The target was a solute-binding protein family 3/N-terminal domain-containing protein from Nitrososphaerota.

Target sequence, possibly a single domain (residues written without a prefix): MGIASAAEYIDFFVNLNMGENVPLISFVNNEKMVLKQKLENKNIPKEPLKKGIEILEQLAKEISEMGQDKVIEKYQK

Starting antibody Fv (heavy chain H: and light chain L:, each numbered sequentially): VH: QVQLVQSGAEVKKPGASVKVSCKASGYSIIVFGIHWVRQAPGQGLEWMGYIEELDSETKYNEKFKGKATMTSDTSASTAYMELSSLRSDDTAVYYCARSGQTIPVMLYWGQGTTVTVSS VL: DIVMTQSPSTLSASVGDRVTITCKASQSVSTKLAWYQQKPGKAPKLLISDASKLLSGVPSRFSGSGSGTEFTLTISSLQPDDFATYFCQQLYSPPYTFGQGTKLEIK

All structures and effects on binding were predictions drawn from computer-modelled interfaces, and none was measured.

The first design combined H:R98L, H:T102I and L:S49E, and the modelled interface deteriorated. In the starting antibody, which remained the template, H:R98 in CDR-H3 formed a salt bridge with E8 and H:T102 hydrogen-bonded to E31, while framework residue L:S49 grazed L16. The variant could not be placed reliably on the target. Leucine and isoleucine cannot offer those side-chain bonds to glutamate, a plausible cost, though the substitutions were not tested separately.

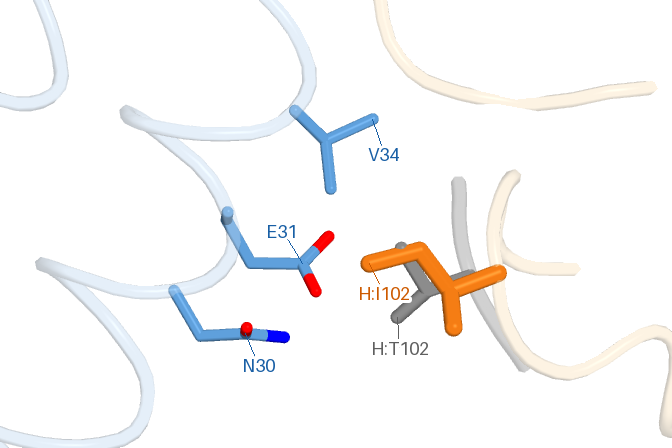
H:T102I overlaid on the template pose near N30, E31 and V34, with the old side chain gray, the new one orange and target residues blue. Throughout, dashed lines are the polar contacts of just the one model drawn; the text counts only contacts that most of the models share.

With L:K53T in CDR-L2, the antibody was predicted to bind more tightly. The lysine had only brushed L16 and N21, whereas threonine rested against N17 and hydrogen-bonded to N21. A short polar side chain probably suited these asparagines better than a long, flexible cation. Elsewhere, H:Y108 gained a hydrogen bond to N15 and lost its packing against F12. This design became the template.

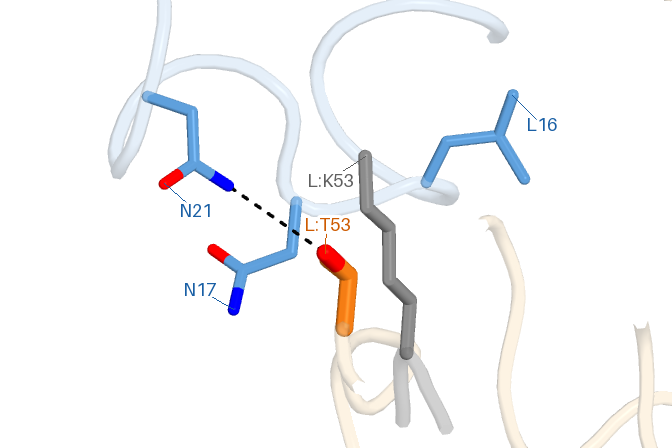
L:K53T with target residues L16, N17 and N21.

H:V31Y in CDR-H1 left predicted binding about the same. Valine had scarcely reached Y9, and the larger tyrosine extended to L35 and L49. H:Q101 gained a hydrogen bond to Y9 and contact with E31 but left V34, and H:V105 came away from L16. The gains and losses may have cancelled, and the template kept its valine.

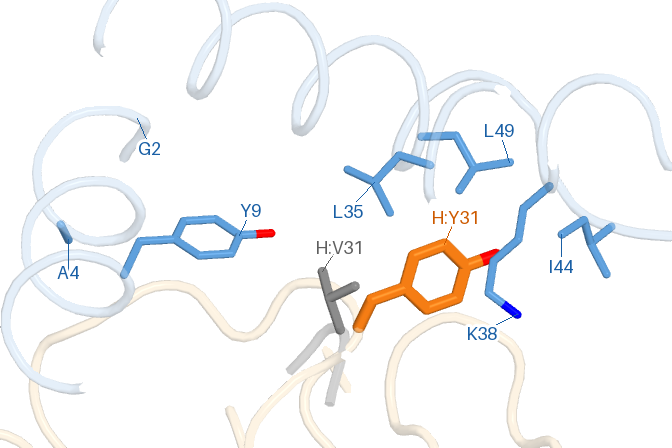
H:V31Y among target residues including Y9, L35 and L49.

A design carrying H:L54K, H:Q101R and H:Y108I was predicted to bind far more weakly. In the template, H:L54 in CDR-H2 lay against L49, while in CDR-H3 H:Q101 met V34 and H:Y108 hydrogen-bonded to D11 and N15. No dependable pose emerged for the variant. Placing charges beside hydrophobic residues and removing the tyrosine hydroxyl could each have contributed.

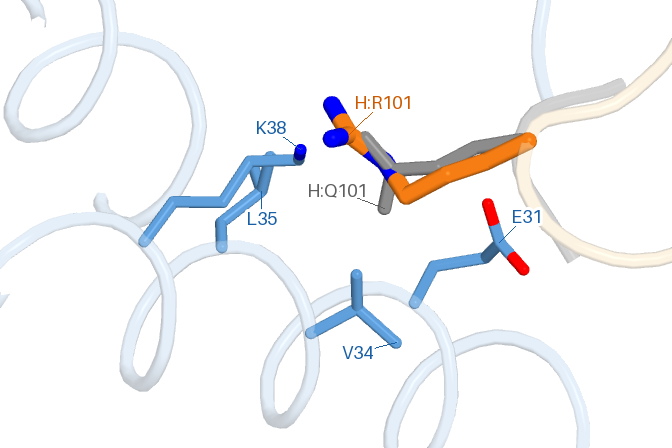
H:Q101R overlaid on the template pose beside E31, V34, L35 and K38.

After H:Y27D in CDR-H1, the modelled interface held roughly steady. The tyrosine had leaned on A7 and E8; aspartate only skimmed E8, and H:I30 picked up contact with G2. The ring therefore seemed to contribute little, but its replacement offered no clear advantage and was not kept.

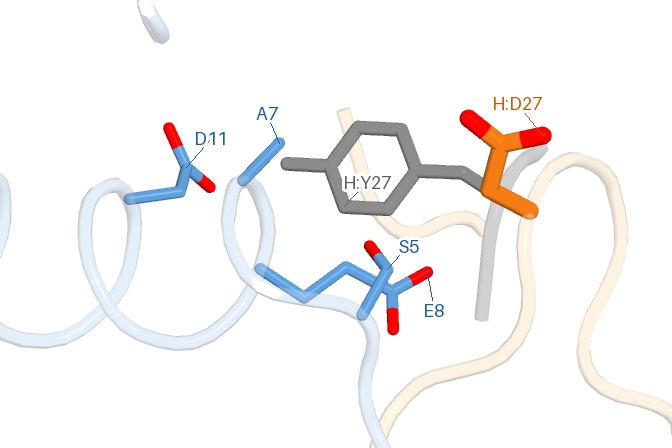
H:Y27D with S5, A7, E8 and D11.

H:I29L, H:I103M and H:L107I together made the modelled interface deteriorate. In CDR-H1, H:L29 lost the isoleucine's faint contacts near the target's N-terminus. In CDR-H3, H:M103 kept F12 and M18 and added L16, and H:I107 retained F12, N15 and L16. H:S28 and H:I30 gained contacts, but E8 lost both its salt bridge with H:R98 and its packing with H:V2. That indirect loss may have outweighed the gains, although it could not be traced to one substitution.

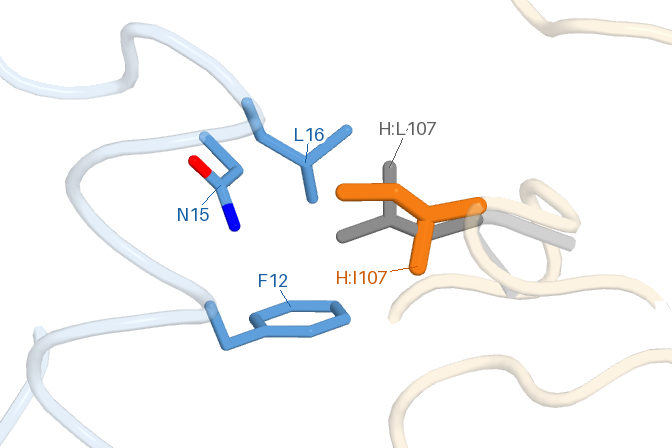
H:L107I with F12, N15 and L16.

H:S99I in CDR-H3 gave a design predicted to bind much more weakly. The serine had made only glancing contact with F12, and the isoleucine variant had no trustworthy placement. So slight a contact did not explain the result; a bulky, branched residue near the base of the loop may have disturbed its shape.

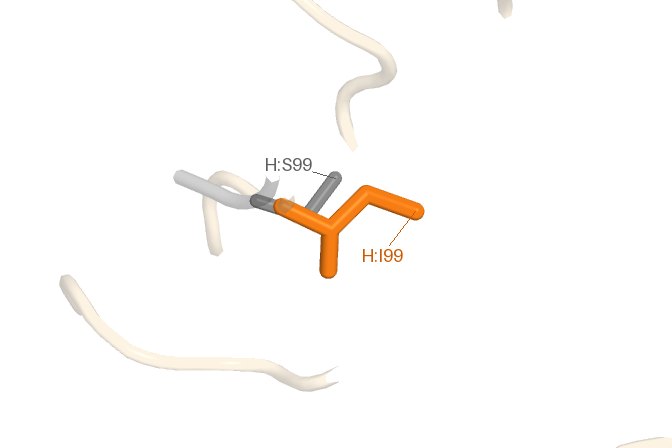
H:S99I, with no target residue near enough to be drawn.

When H:V31Y, H:L54V and H:Q101L were combined, the modelled interface improved. Where valine had hardly met Y9, H:Y31 now nestled among S5, Y9, L35 and G52 and hydrogen-bonded to the backbone of P48 and G52. H:V54 kept the leucine's contact with L49 and added K38. H:L101 stayed against V34, as glutamine had, and its backbone hydrogen-bonded to E31. Packing also appeared between H:F32 and F12, H:D55 and K38, and H:T102 and N30.

Because H:V31Y alone had been neutral, the gain depended on at least one of its companions. Perhaps the smaller H:V54 let the tyrosine settle differently, but no design isolated that effect. All three substitutions entered the template.

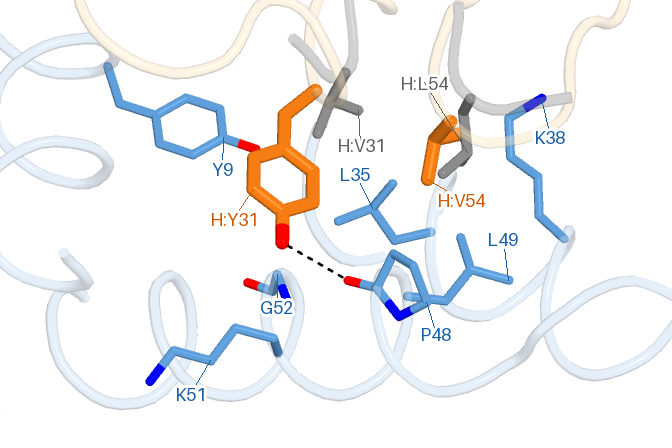
H:V31Y and H:L54V with target residues including Y9, L35, K38, P48, L49 and G52.

H:D55E in CDR-H2 caused the modelled interface to deteriorate sharply. Glutamate preserved the aspartate's salt bridge to K38 and its packing against K38 and I44, so the local contacts did not account for the drop. However, H:E57 lost its own salt bridge to K38, and H:Y31 lost its hydrogen bond and packing with G52, while H:Y31 and H:F32 gained contacts with I3 and A4, respectively. The extra methylene may have shifted the fit of both loops despite conserving the charge.

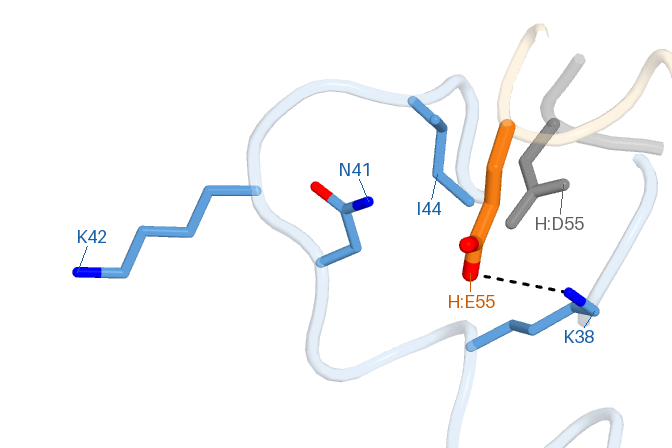
H:D55E with K38, N41, K42 and I44.

The design with H:Y27I, H:D55E and H:L101D was predicted to bind far more weakly. In the template, H:Y27 lay against A4 and E8, H:D55 paired with K38, and H:L101 engaged V34 and E31; the variant's contacts could not be assigned with confidence. H:D55E had been costly alone and might have sufficed. An aspartate at H:101 would also have replaced hydrophobic packing with a negative charge close to E31.

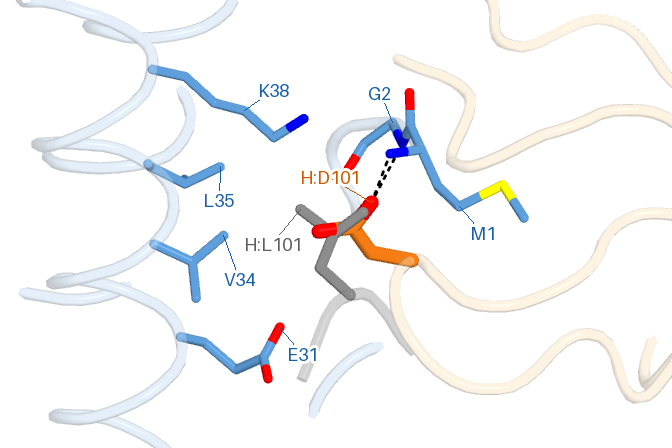
H:L101D overlaid on the template pose near E31, V34, L35 and K38.

With H:E57Q, H:I103W and L:L54Y, the modelled interface deteriorated greatly. In CDR-H2, neutral H:Q57 gave up the salt bridge and merely grazed K38. H:W103 still met F12 and M18 but lost the isoleucine's contact with F27. In CDR-L2, L:Y54 retained the backbone hydrogen bond to N17, although L:S56 no longer rested against N15. The missing charge and a poorer fit of the bulky indole were both plausible causes.

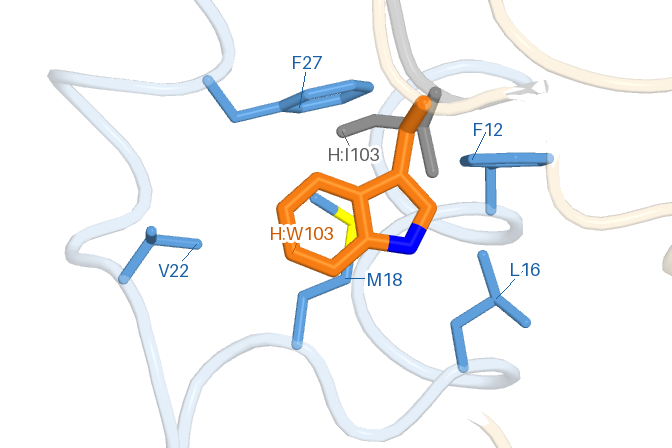
H:I103W with F12, L16, M18, V22 and F27.

H:V54E was predicted to weaken binding severely. Valine had sat against K38 and L49, and the glutamate variant yielded no reliable pose. Although K38 might seem to invite another acid, this position also faced a leucine, and H:D55 and H:E57 already paired with the lysine. A further carboxylate probably suffered from partial burial and repulsion by its neighbours.

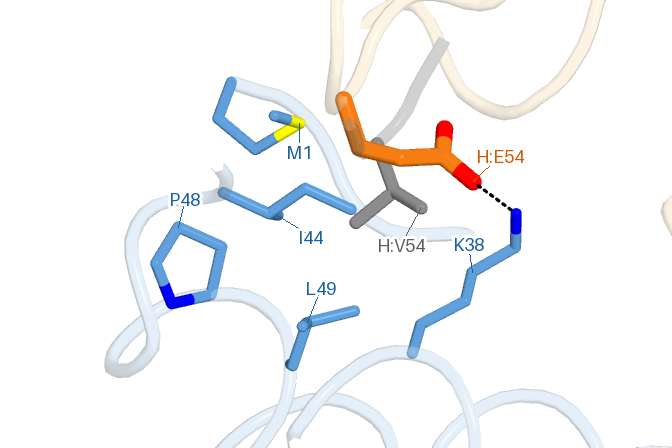
H:V54E overlaid on the template pose near K38, I44, P48 and L49.

L:L55V in CDR-L2 produced a design predicted to bind more tightly. Leucine had pressed against L16, whereas the shorter valine only brushed N15, L16 and N17. The contacts did not explain the gain, though a smaller residue may have eased the approach of CDR-L2 to this stretch of the target. The substitution was carried into the template.

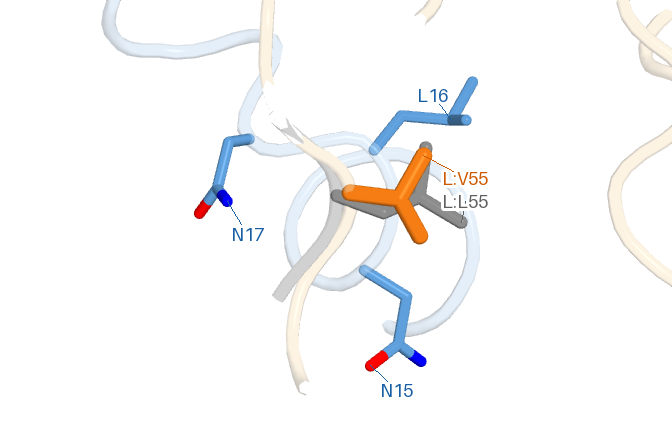
L:L55V with N15, L16 and N17.

Following H:V54S, the modelled interface deteriorated markedly. Valine had fitted against K38, P48 and L49, while serine kept only a marginal contact with K38. H:Y31 also lost its packing with S5 and its hydrogen bond to G52, and H:D55 lost its packing with K38. Taken with the glutamate result, this suggested that a compact hydrophobic side chain here supported the surrounding contacts.

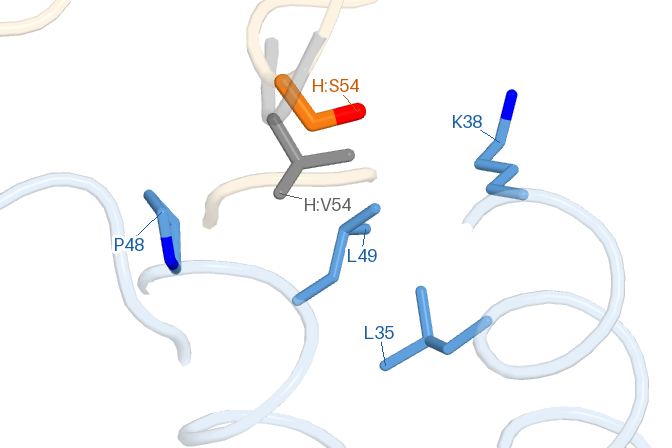
H:V54S with L35, K38, P48 and L49.

H:V105F in CDR-H3 made essentially no difference to predicted binding. Both side chains lay against L16, and H:L107 gained contact with N15. The position apparently had room for a larger hydrophobic group without benefiting from it, and the template was left unchanged.

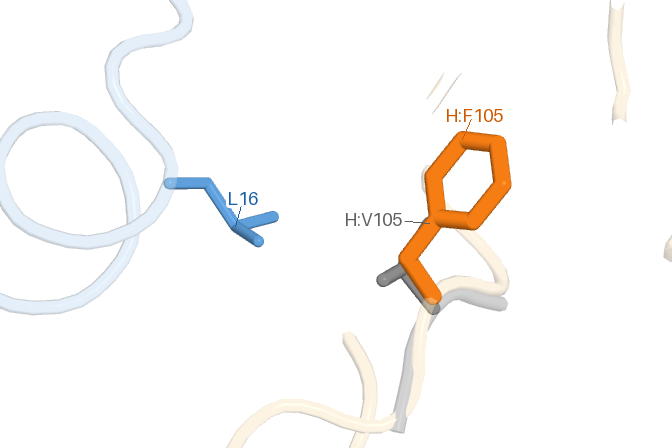
H:V105F beside target residue L16.

In the same loop, H:L107F was predicted to make the antibody bind more weakly. Leucine had spanned F12 and L16, whereas phenylalanine met N15 and L16. H:F32 also lost contact with F12, so the ring may have disrupted the hydrophobic cluster around that residue.

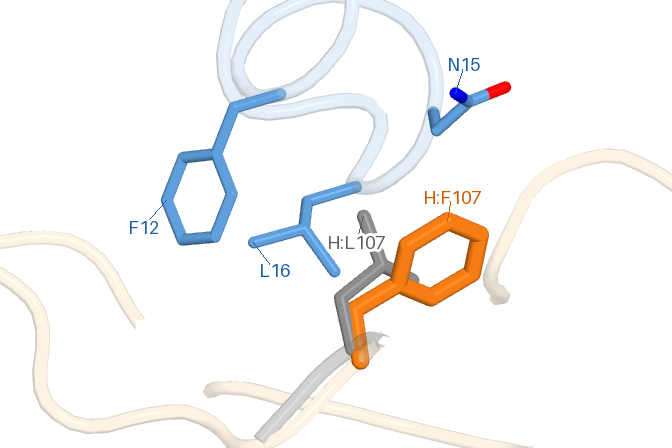
H:L107F with F12, N15 and L16.

Combining H:F32Y, H:Y108P and L:S56R made the modelled interface deteriorate steeply. In the template, H:F32 in CDR-H1 contacted E8, Y9 and F12, H:Y108 hydrogen-bonded to D11 and N15, and L:S56 in CDR-L2 lay against N15 with a hydrogen bond between their backbones. The variant's position on the target was uncertain. Proline removed the tyrosine's hydroxyl and could have distorted CDR-H3, but the other substitutions might also have been responsible.

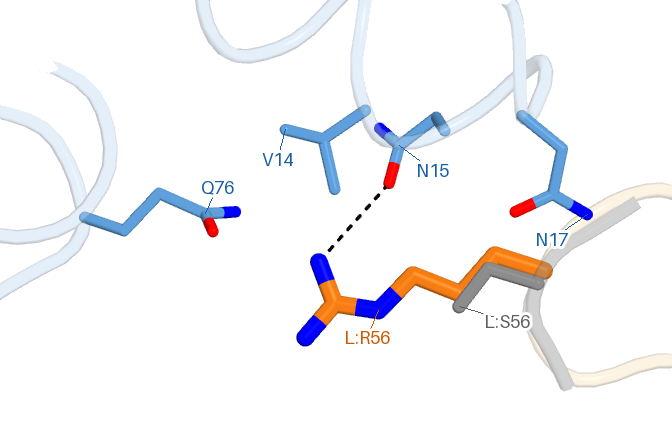
L:S56R overlaid on the template pose near V14, N15, N17 and Q76.

With H:Y31R, the antibody was predicted to bind far more weakly. Arginine held no stable contact with the target, giving up the tyrosine's packing with S5, Y9, L35 and G52 and its hydrogen bonds to the P48 and G52 backbone. H:D55 and H:V105 lost packing with K38 and L16, respectively, while H:V2 gained contact with E8. This largely nonpolar site seemed to suit a hydroxyl-tipped ring much better than a flexible, charged chain.

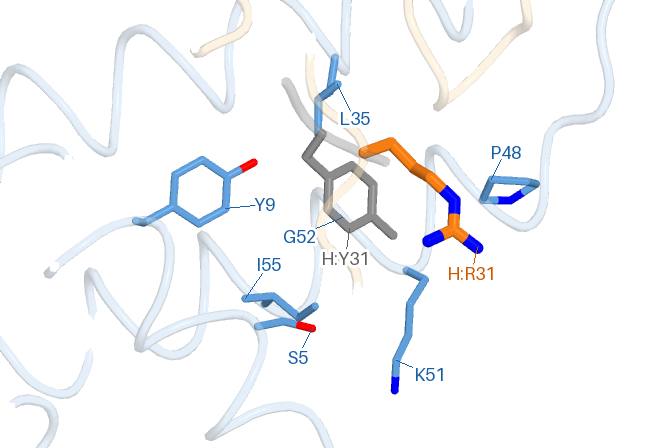
H:Y31R among target residues including S5, Y9, L35, P48 and G52.

The best design of the series carried H:V31Y, H:L54V, H:Q101L, L:K53T and L:L55V. It was predicted to bind far more tightly than the starting antibody, and its interface was modelled with confidence.

Final sequence: VH: QVQLVQSGAEVKKPGASVKVSCKASGYSIIYFGIHWVRQAPGQGLEWMGYIEEVDSETKYNEKFKGKATMTSDTSASTAYMELSSLRSDDTAVYYCARSGLTIPVMLYWGQGTTVTVSS VL: DIVMTQSPSTLSASVGDRVTITCKASQSVSTKLAWYQQKPGKAPKLLISDASTLVSGVPSRFSGSGSGTEFTLTISSLQPDDFATYFCQQLYSPPYTFGQGTKLEIK

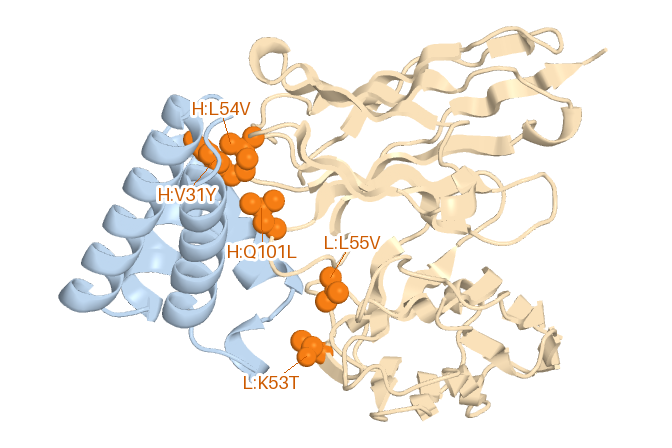
The whole final complex, with the target pale blue, the binder pale orange and side chains that differ from the start shown as orange spheres.

Overall, the predictions favored closely fitted hydrophobic side chains bordered by specific polar partners. Around Y9, V34, L35 and L49, they favored tyrosine at H:31, valine at H:54 and leucine at H:101 as a set. The patch formed by F12, L16, M18 and F27 was served by aromatic H:F32 and aliphatic H:I103 and H:L107. K38 paired with the acids H:E52, H:D55 and H:E57, and E8 with H:R98. Hydroxyl-bearing H:T102 met E31, and H:Y108 met D11 and N15, though these two, like H:F32, H:E57, H:R98 and H:I103, were changed only in combinations. In CDR-L2, the predictions preferred short side chains, with threonine at L:53 and valine at L:55.

H:27 tolerated aspartate and H:105 tolerated phenylalanine, neither with a predicted gain. The models argued against arginine at H:31, charged or small polar residues at H:54, a longer acid at H:55, branched bulk at H:99 and an aromatic ring at H:107.